# Mutating a nanobody against holo-[acyl-carrier-protein] synthase

The target, holo-[acyl-carrier-protein] synthase: MKVIGIGIDVVEVDRIKSSVEEFSERFLNRVFTKSEQEYCHKQKMPELHLAARFAAKEAVAKAFGTGIGTELGWLDMEILRKESGEPEVQLRGDAKEYARQRRVKQIMVSLTHAKQYAAANAVILGT

The starting nanobody (VHH): DVQLVESGGGLVQPGGSLRLSCAASESLFNIRFMAWYRQGPGEQRELVAVISDFRITFYADSVKGRFTISRDNAKNMVYLLMSNLRPEDTAVYYCNRRRKNPWGQGTQVTVSS

Predicted structure:
């Protein structure tokens, strides 16, 4: 088991807030799964949690070395929570197959936020 | 205020393609949304496409699947790739930001057999 890649991203919460204010569900549906939206909107300040998940998807894409695109789309990644509360990444569709081709065995993520910023890192492990 | 110069319009047959360009007078790095609009003969200016500083895109239903907006912040350029053009796409096309800003002269696109 070896590190295939690492990624980090920091995003201004106001940029996420502006996108939601401008495009509402159109923005949300382009970037977040229904489950992610439902979780975030239950929180006191949804924009913080949305920003953190945005940063997590960017960090995962950076760790793959591709960025968000045809191999890894926004909706091909879902940021979930384990029963422990720990974040988890689930890949879907073409991204899942792409990860298999890259011999990825595990994707680890960590998320955090403050008033103005959200950040995430990702580590991809494989053979 | 950001000055915007549109180019790339022309006469094209139905089903054809054109790529419009928009040169901005200042850096796009701090402009959250850039957009293309169009105004047909006797019509009001309508929104065609928007791209955020995250490069997330939104399209009017009439052009979805046929038009692609993009931005190159390093070159201060916004683009509109138009494919499968129809006579109804005939208009003067303008780029602008999603805040109050003067309009450029636009670029004419004419789709005719």

The site is mostly helical. It combines a hydrophobic patch (Val11, Ile16, Phe23, Phe27, Val31, Phe54, Trp74) with polar and charged residues (Asp14, Arg15, Ser18, Ser19, Glu22, Arg26, Arg30). The starting binder meets it mainly through CDR2, with help from CDR1 and CDR3. Residues are numbered sequentially along each chain, not by an antibody scheme.

All structures and binding effects here are computed, not measured. Each mutant is compared with its parent, the best design up to that point.

## F54L and R98Y

Next to the parent, the F54L/R98Y mutant is predicted to bind better. In CDR2, Leu54 gives up the old ring's contact with target Val11 but still lies against Arg15, Ile16 and the target's own Phe54. In CDR3, Tyr98 trades a salt bridge to target Glu22 for packing against Glu22 and Phe23, while binder Arg99 takes over the bridge. Adding aromatic contact while retaining a charge pair may explain the gain, though neither mutation can be credited alone. Both carry forward.

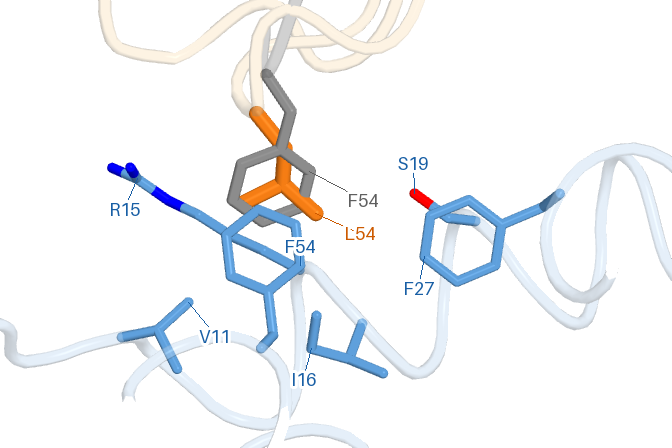
F54L, with the old side chain in gray, the new one in orange, and target residues including Val11, Arg15, Ile16 and Phe54 in blue. These views use one predicted model apiece and draw its polar contacts as dashes; a bond that most other predictions lack is treated as absent in the text.

## F33W and D53Q

The predicted verdict on F33W with D53Q is much weaker binding. In the parent, Phe33 of CDR1 rests on target Ser18, Ser19, Glu22 and Phe23, and Asp53 of CDR2 pairs with Arg15. The mutant has no reliable placement, so its contacts are unknown. Tryptophan may crowd the helix, and glutamine removes a charge.

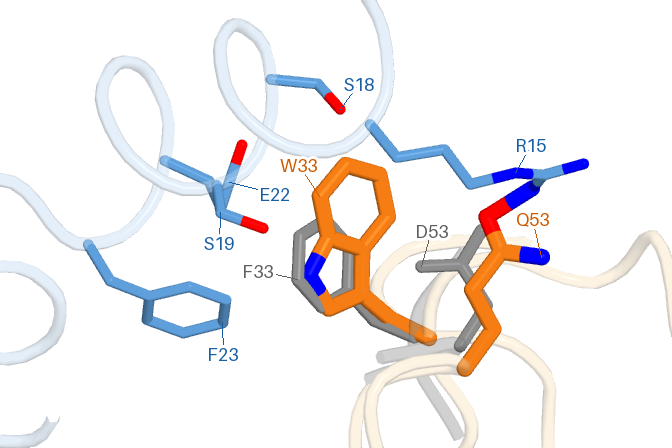
F33W and D53Q beside target Arg15, Ser18, Ser19, Glu22 and Phe23.

## L54Q and F58V

With L54Q and F58V, the modelled grip is far poorer, and no trustworthy complex emerges. The parent's Leu54 covers target Arg15, Ile16 and Phe54, while its Phe58, also in CDR2, covers Phe23, Arg26 and Phe27. Making one polar and shrinking the other plausibly removes too much hydrophobic surface.

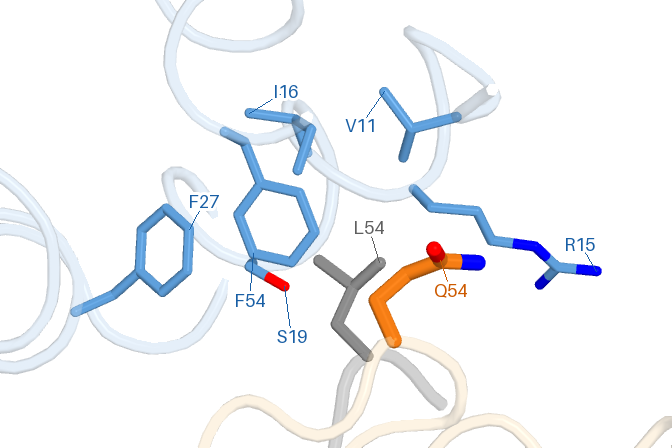
L54Q among target Val11, Arg15, Ile16, Phe27 and Phe54.

## V50I and F58I

With V50I and F58I in place, the binder is predicted to underperform the parent. In CDR2, Ile50 touches target Phe23 just as valine does, so its added carbon finds no new partner. Ile58 keeps Phe23 and Arg26 but loses Phe27. Either side chain could fit less well.

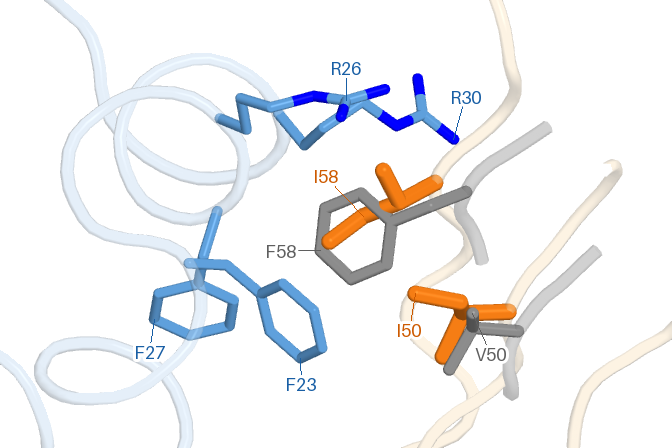
F58I and V50I beside target Phe23, Arg26, Phe27 and Arg30.

## I56Y and T57I

Compared with the parent, the I56Y/T57I mutant is expected to bind far worse, and its position on the target is uncertain. In the parent's CDR2, Ile56 nestles among target Phe27, Val31, Phe54 and Trp74, and Thr57 makes a backbone hydrogen bond to Arg30. A large, hydroxyl-tipped ring may not suit that greasy pocket, although Ile57 could also be responsible.

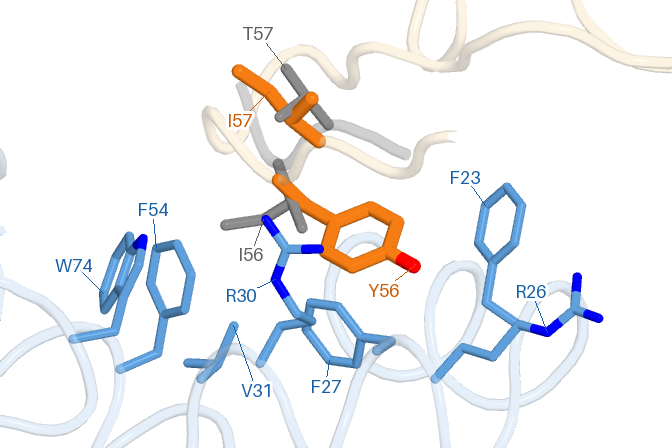
I56Y and T57I near target Phe27, Arg30, Val31, Phe54 and Trp74.

## D53P and F58Y

For D53P with F58Y, predicted binding worsens sharply, with no dependable model of the complex. Proline cannot reproduce Asp53's salt bridge to target Arg15 and may distort the loop. Tyrosine adds a hydroxyl to the ring that sits on target Phe23, Arg26 and Phe27. Their effects cannot be separated.

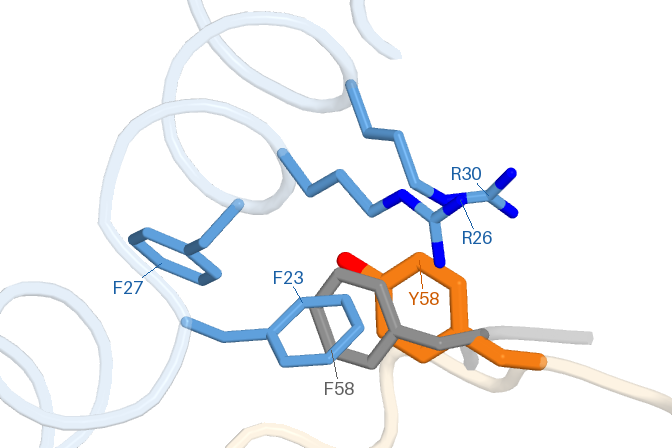
F58Y beside target Phe23, Arg26, Phe27 and Arg30.

## F29L and L54Q

Carrying F29L and L54Q, the binder holds the target far less well in the prediction. CDR1 position 29 only grazes target Arg15, before and after. Gln54, however, loses leucine's packing on target Arg15 and Ile16, retaining only Phe54. A polar amide on this largely nonpolar surface is the likelier cause.

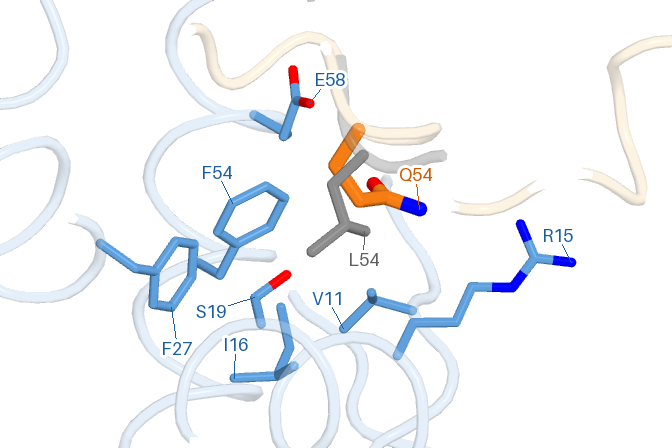
L54Q near target Arg15, Ile16, Phe27, Phe54 and Glu58.

## D53Q

With D53Q alone, the mutant falls short of the parent in predicted binding. Gln53 still lies against target Arg15, but a neutral amide cannot form the salt bridge. Nearby, binder Arg32 shifts from Arg15 toward target Asp14 and Ser18, and binder Phe33 loses Ser18. Arg32's new salt bridge to Asp14 apparently does not make up for the one lost.

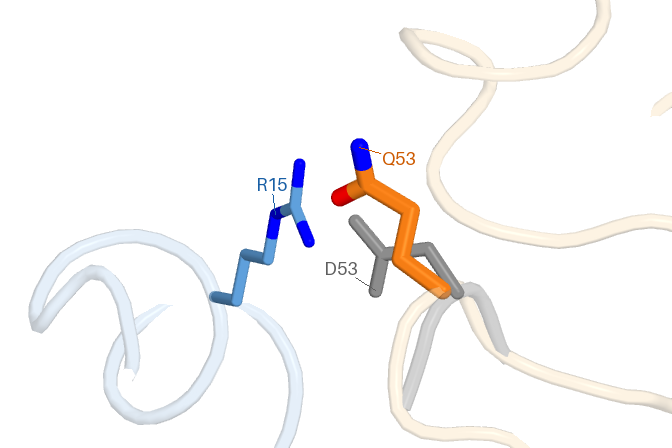
D53Q beside target Arg15.

## S52T

Relative to the parent, the S52T mutant is predicted to bind better. Ser52 in CDR2 makes no consistent contact, whereas Thr52 packs against target Phe23. Threonine keeps the hydroxyl and adds a methyl group, which probably fills a small gap beside the ring. S52T joins the parent.

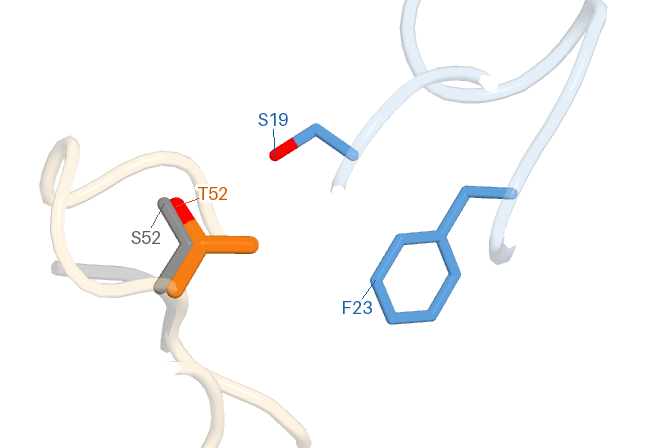
S52T beside target Ser19 and Phe23.

## L54F and Y98R

The computed verdict on L54F with Y98R, which restores two starting residues, is much weaker binding. Binder Phe54 regains target Val11 but lacks the Phe27 contact that leucine makes in the current parent. Arg98 recovers its salt bridge to target Glu22 and leaves Phe23.

Binder Thr52, Asp53 and Ile56 also lose packing on target Phe23, Arg15 and Val31, respectively, although binder Arg32 gains a bridge to Asp14. This suggests that the Leu54/Tyr98 pair helps its neighbours settle onto the target.

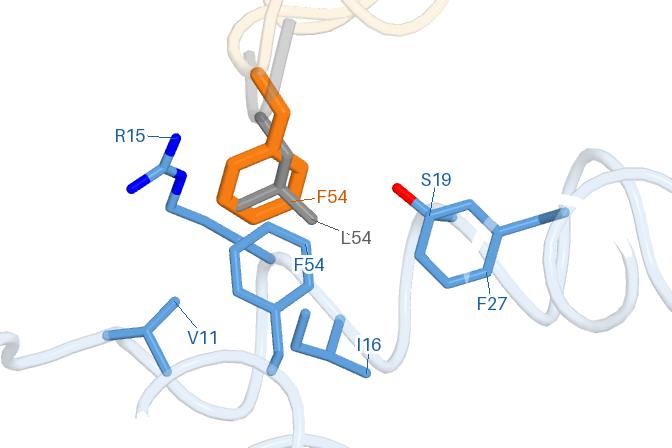
L54F among target Val11, Arg15, Ile16, Phe27 and Phe54.

## T52H

With T52H, the predicted hold on the target is far weaker, and the binder cannot be placed with confidence. The space beside target Phe23 that accepts threonine is probably too tight for an imidazole ring.

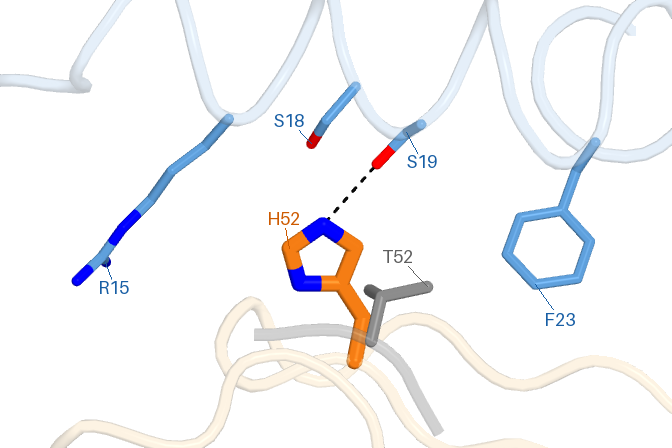
T52H near target Arg15, Ser18, Ser19 and Phe23.

## F33L and Y98F

With F33L and Y98F in place, the binder trails the parent by a wide predicted margin. Leu33 keeps target Glu22 and Phe23 but no longer reaches Ser18 or Ser19, and binder Val50 loses Phe23. Phe98 has the same partners as tyrosine, Glu22 and Phe23. The contacts point toward reduced coverage at position 33, but the missing hydroxyl at 98 may also matter.

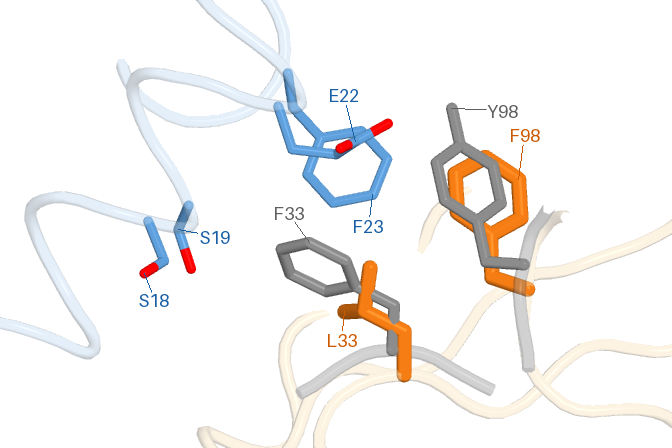
F33L and Y98F beside target Ser18, Ser19, Glu22 and Phe23.

## R32K and T57A

Against the parent, the R32K/T57A mutant shows better predicted binding. The parent's Arg32 presses against target Arg15, bringing two positive charges together. Lys32 instead forms a salt bridge with target Asp14 and both hydrogen-bonds to and packs on Ser18.

Ala57 preserves the hydrogen bond to target Arg30, which uses the binder's backbone, and binder Phe58 gains contact with Arg30. Exchanging repulsion for attraction is an appealing explanation, but the alanine may contribute too. Both mutations carry forward.

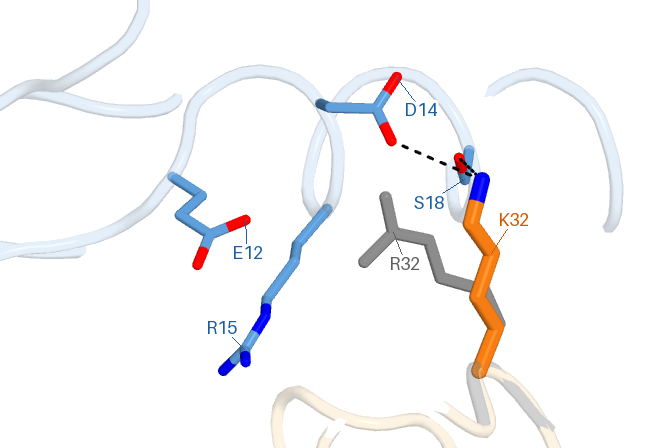
R32K near target Glu12, Asp14, Arg15 and Ser18.

## L54Y and Y98W

For L54Y with Y98W, the prediction is weaker binding. Tyr54 reaches target Val11 and hydrogen-bonds to the backbone of Glu12, but loses Phe27. Trp98 keeps its packing on target Glu22 and Phe23 and adds a hydrogen bond to Glu22. The added bonds do not account for a decline; perhaps the larger rings fit less comfortably.

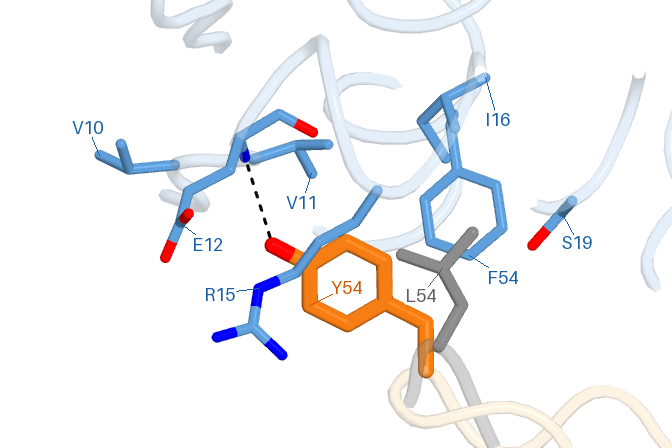
L54Y among target Val11, Glu12, Arg15, Ile16 and Phe54.

## F58L

With F58L, the modelled grip is about the same. Leu58 loses target Phe27 but keeps Phe23, Arg26 and Arg30. Neither the aromatic ring nor its Phe27 contact seems essential here, so losing that contact may not explain the V50I/F58I result. The parent keeps Phe58.

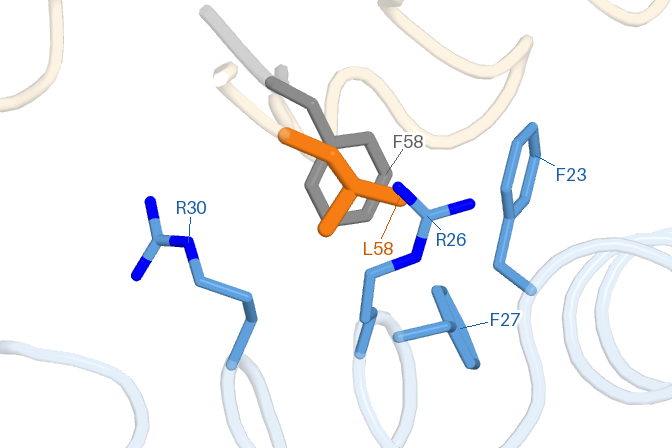
F58L beside target Phe23, Arg26, Phe27 and Arg30.

## D53E and F58I

With D53E and F58I in place, the binder is expected to underperform the parent. Glu53 preserves the packing and salt bridge with target Arg15, while Ile58 keeps Phe23, Arg26 and Phe27 but loses Arg30. Binder Lys32 loses its hydrogen bond to target Ser18, and binder Thr52 leaves Phe23. The longer acid or isoleucine's branching near the backbone may nudge the loops out of position.

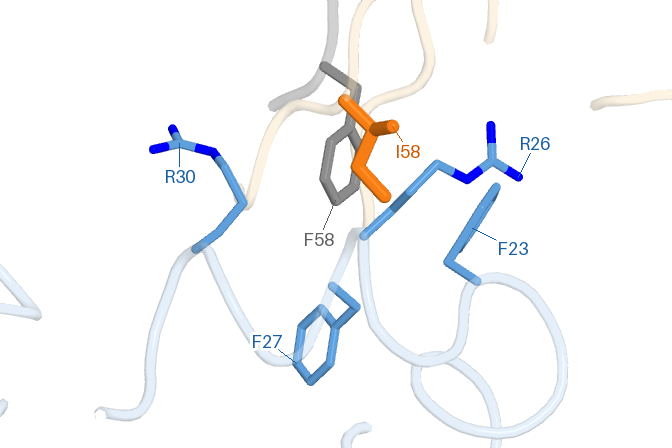
F58I beside target Phe23, Arg26, Phe27 and Arg30.

## I56F

Next to the parent, the I56F mutant is predicted to bind worse. Phe56 still contacts target Phe27, Val31, Phe54 and Trp74, but not Arg30. Binder Leu54 loses target Ile16, binder Phe58 loses Arg30, and binder Lys32 gains packing on Asp14 while losing its hydrogen bond to Ser18. The ring seems to fit the pocket only at its neighbours' expense.

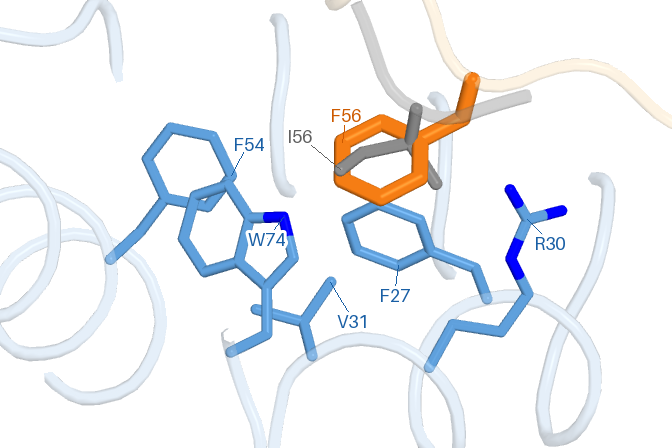
I56F among target Phe27, Arg30, Val31, Phe54 and Trp74.

## L54T and Y98K

The predicted verdict on L54T with Y98K is a large drop in binding. The shorter, more polar Thr54 keeps target Arg15 and Phe54 but loses Ile16 and Phe27. Lys98 leaves target Phe23 and forms a salt bridge to Glu22, while binder Arg99 loses its own. Hydrophobic contact thus shrinks at both positions and the charge pair merely changes hands, which could explain the drop.

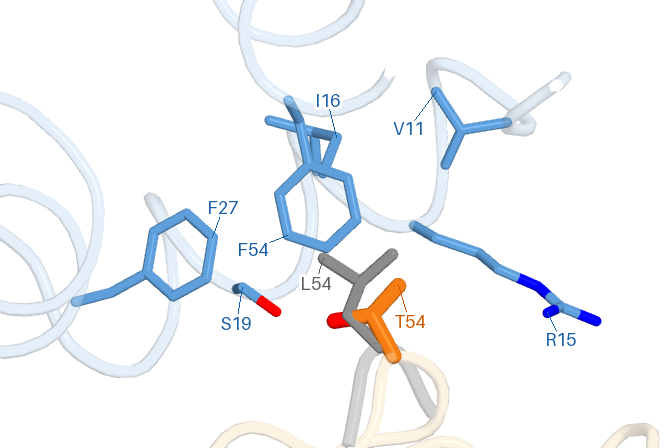
L54T among target Val11, Arg15, Ile16, Phe27 and Phe54.

## The resulting design

The best design carries R32K, S52T, F54L, T57A and R98Y. It is predicted to bind far better than the starting nanobody, with a confidently modelled interface.

Its sequence: DVQLVESGGGLVQPGGSLRLSCAASESLFNIKFMAWYRQGPGEQRELVAVITDLRIAFYADSVKGRFTISRDNAKNMVYLLMSNLRPEDTAVYYCNRYRKNPWGQGTQVTVSS

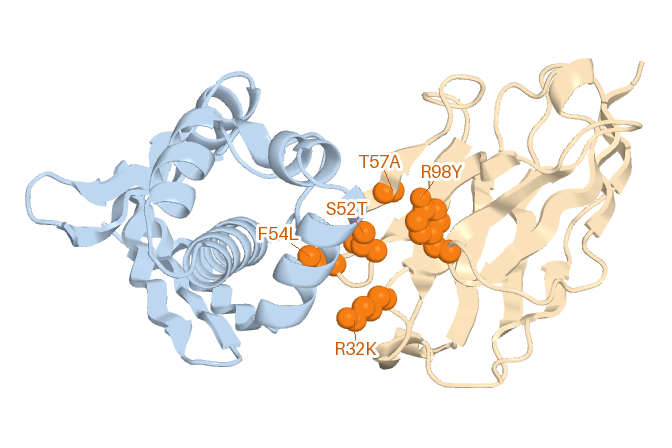
The whole final complex, with the target in pale blue, the binder in pale orange, and side chains that differ from the start as orange spheres.

## What this target wants from a binder

The predictions favor a closely fitted hydrophobic core in CDR2. Binder Leu54 spans target Ile16, Phe27 and Phe54, and binder Ile56 fills the pocket lined by Phe27, Val31, Phe54 and Trp74. Medium-sized aliphatic side chains do best at both, although position 54 is only ever changed alongside another.

Target Phe23 is a hub, surrounded by binder Phe33, Val50, Thr52, Phe58 and Tyr98. The predictions favor small threonine at 52, phenylalanine or leucine at 58, and, on the evidence of paired mutations, phenylalanine at 33 and tyrosine at 98.

Around this core, the favored design matches charges: binder Lys32 with target Asp14, Asp53 with Arg15, and Arg99 with Glu22. Position 57 bonds to target Arg30 through its backbone, so alanine suffices.

The predictions argue against rings at binder positions 52 and 56, neutralizing Asp53, and, less directly, polar or aromatic residues at 54 or a positive charge against target Arg15. A new hydrogen bond or salt bridge appears to be of little help when it costs hydrophobic packing.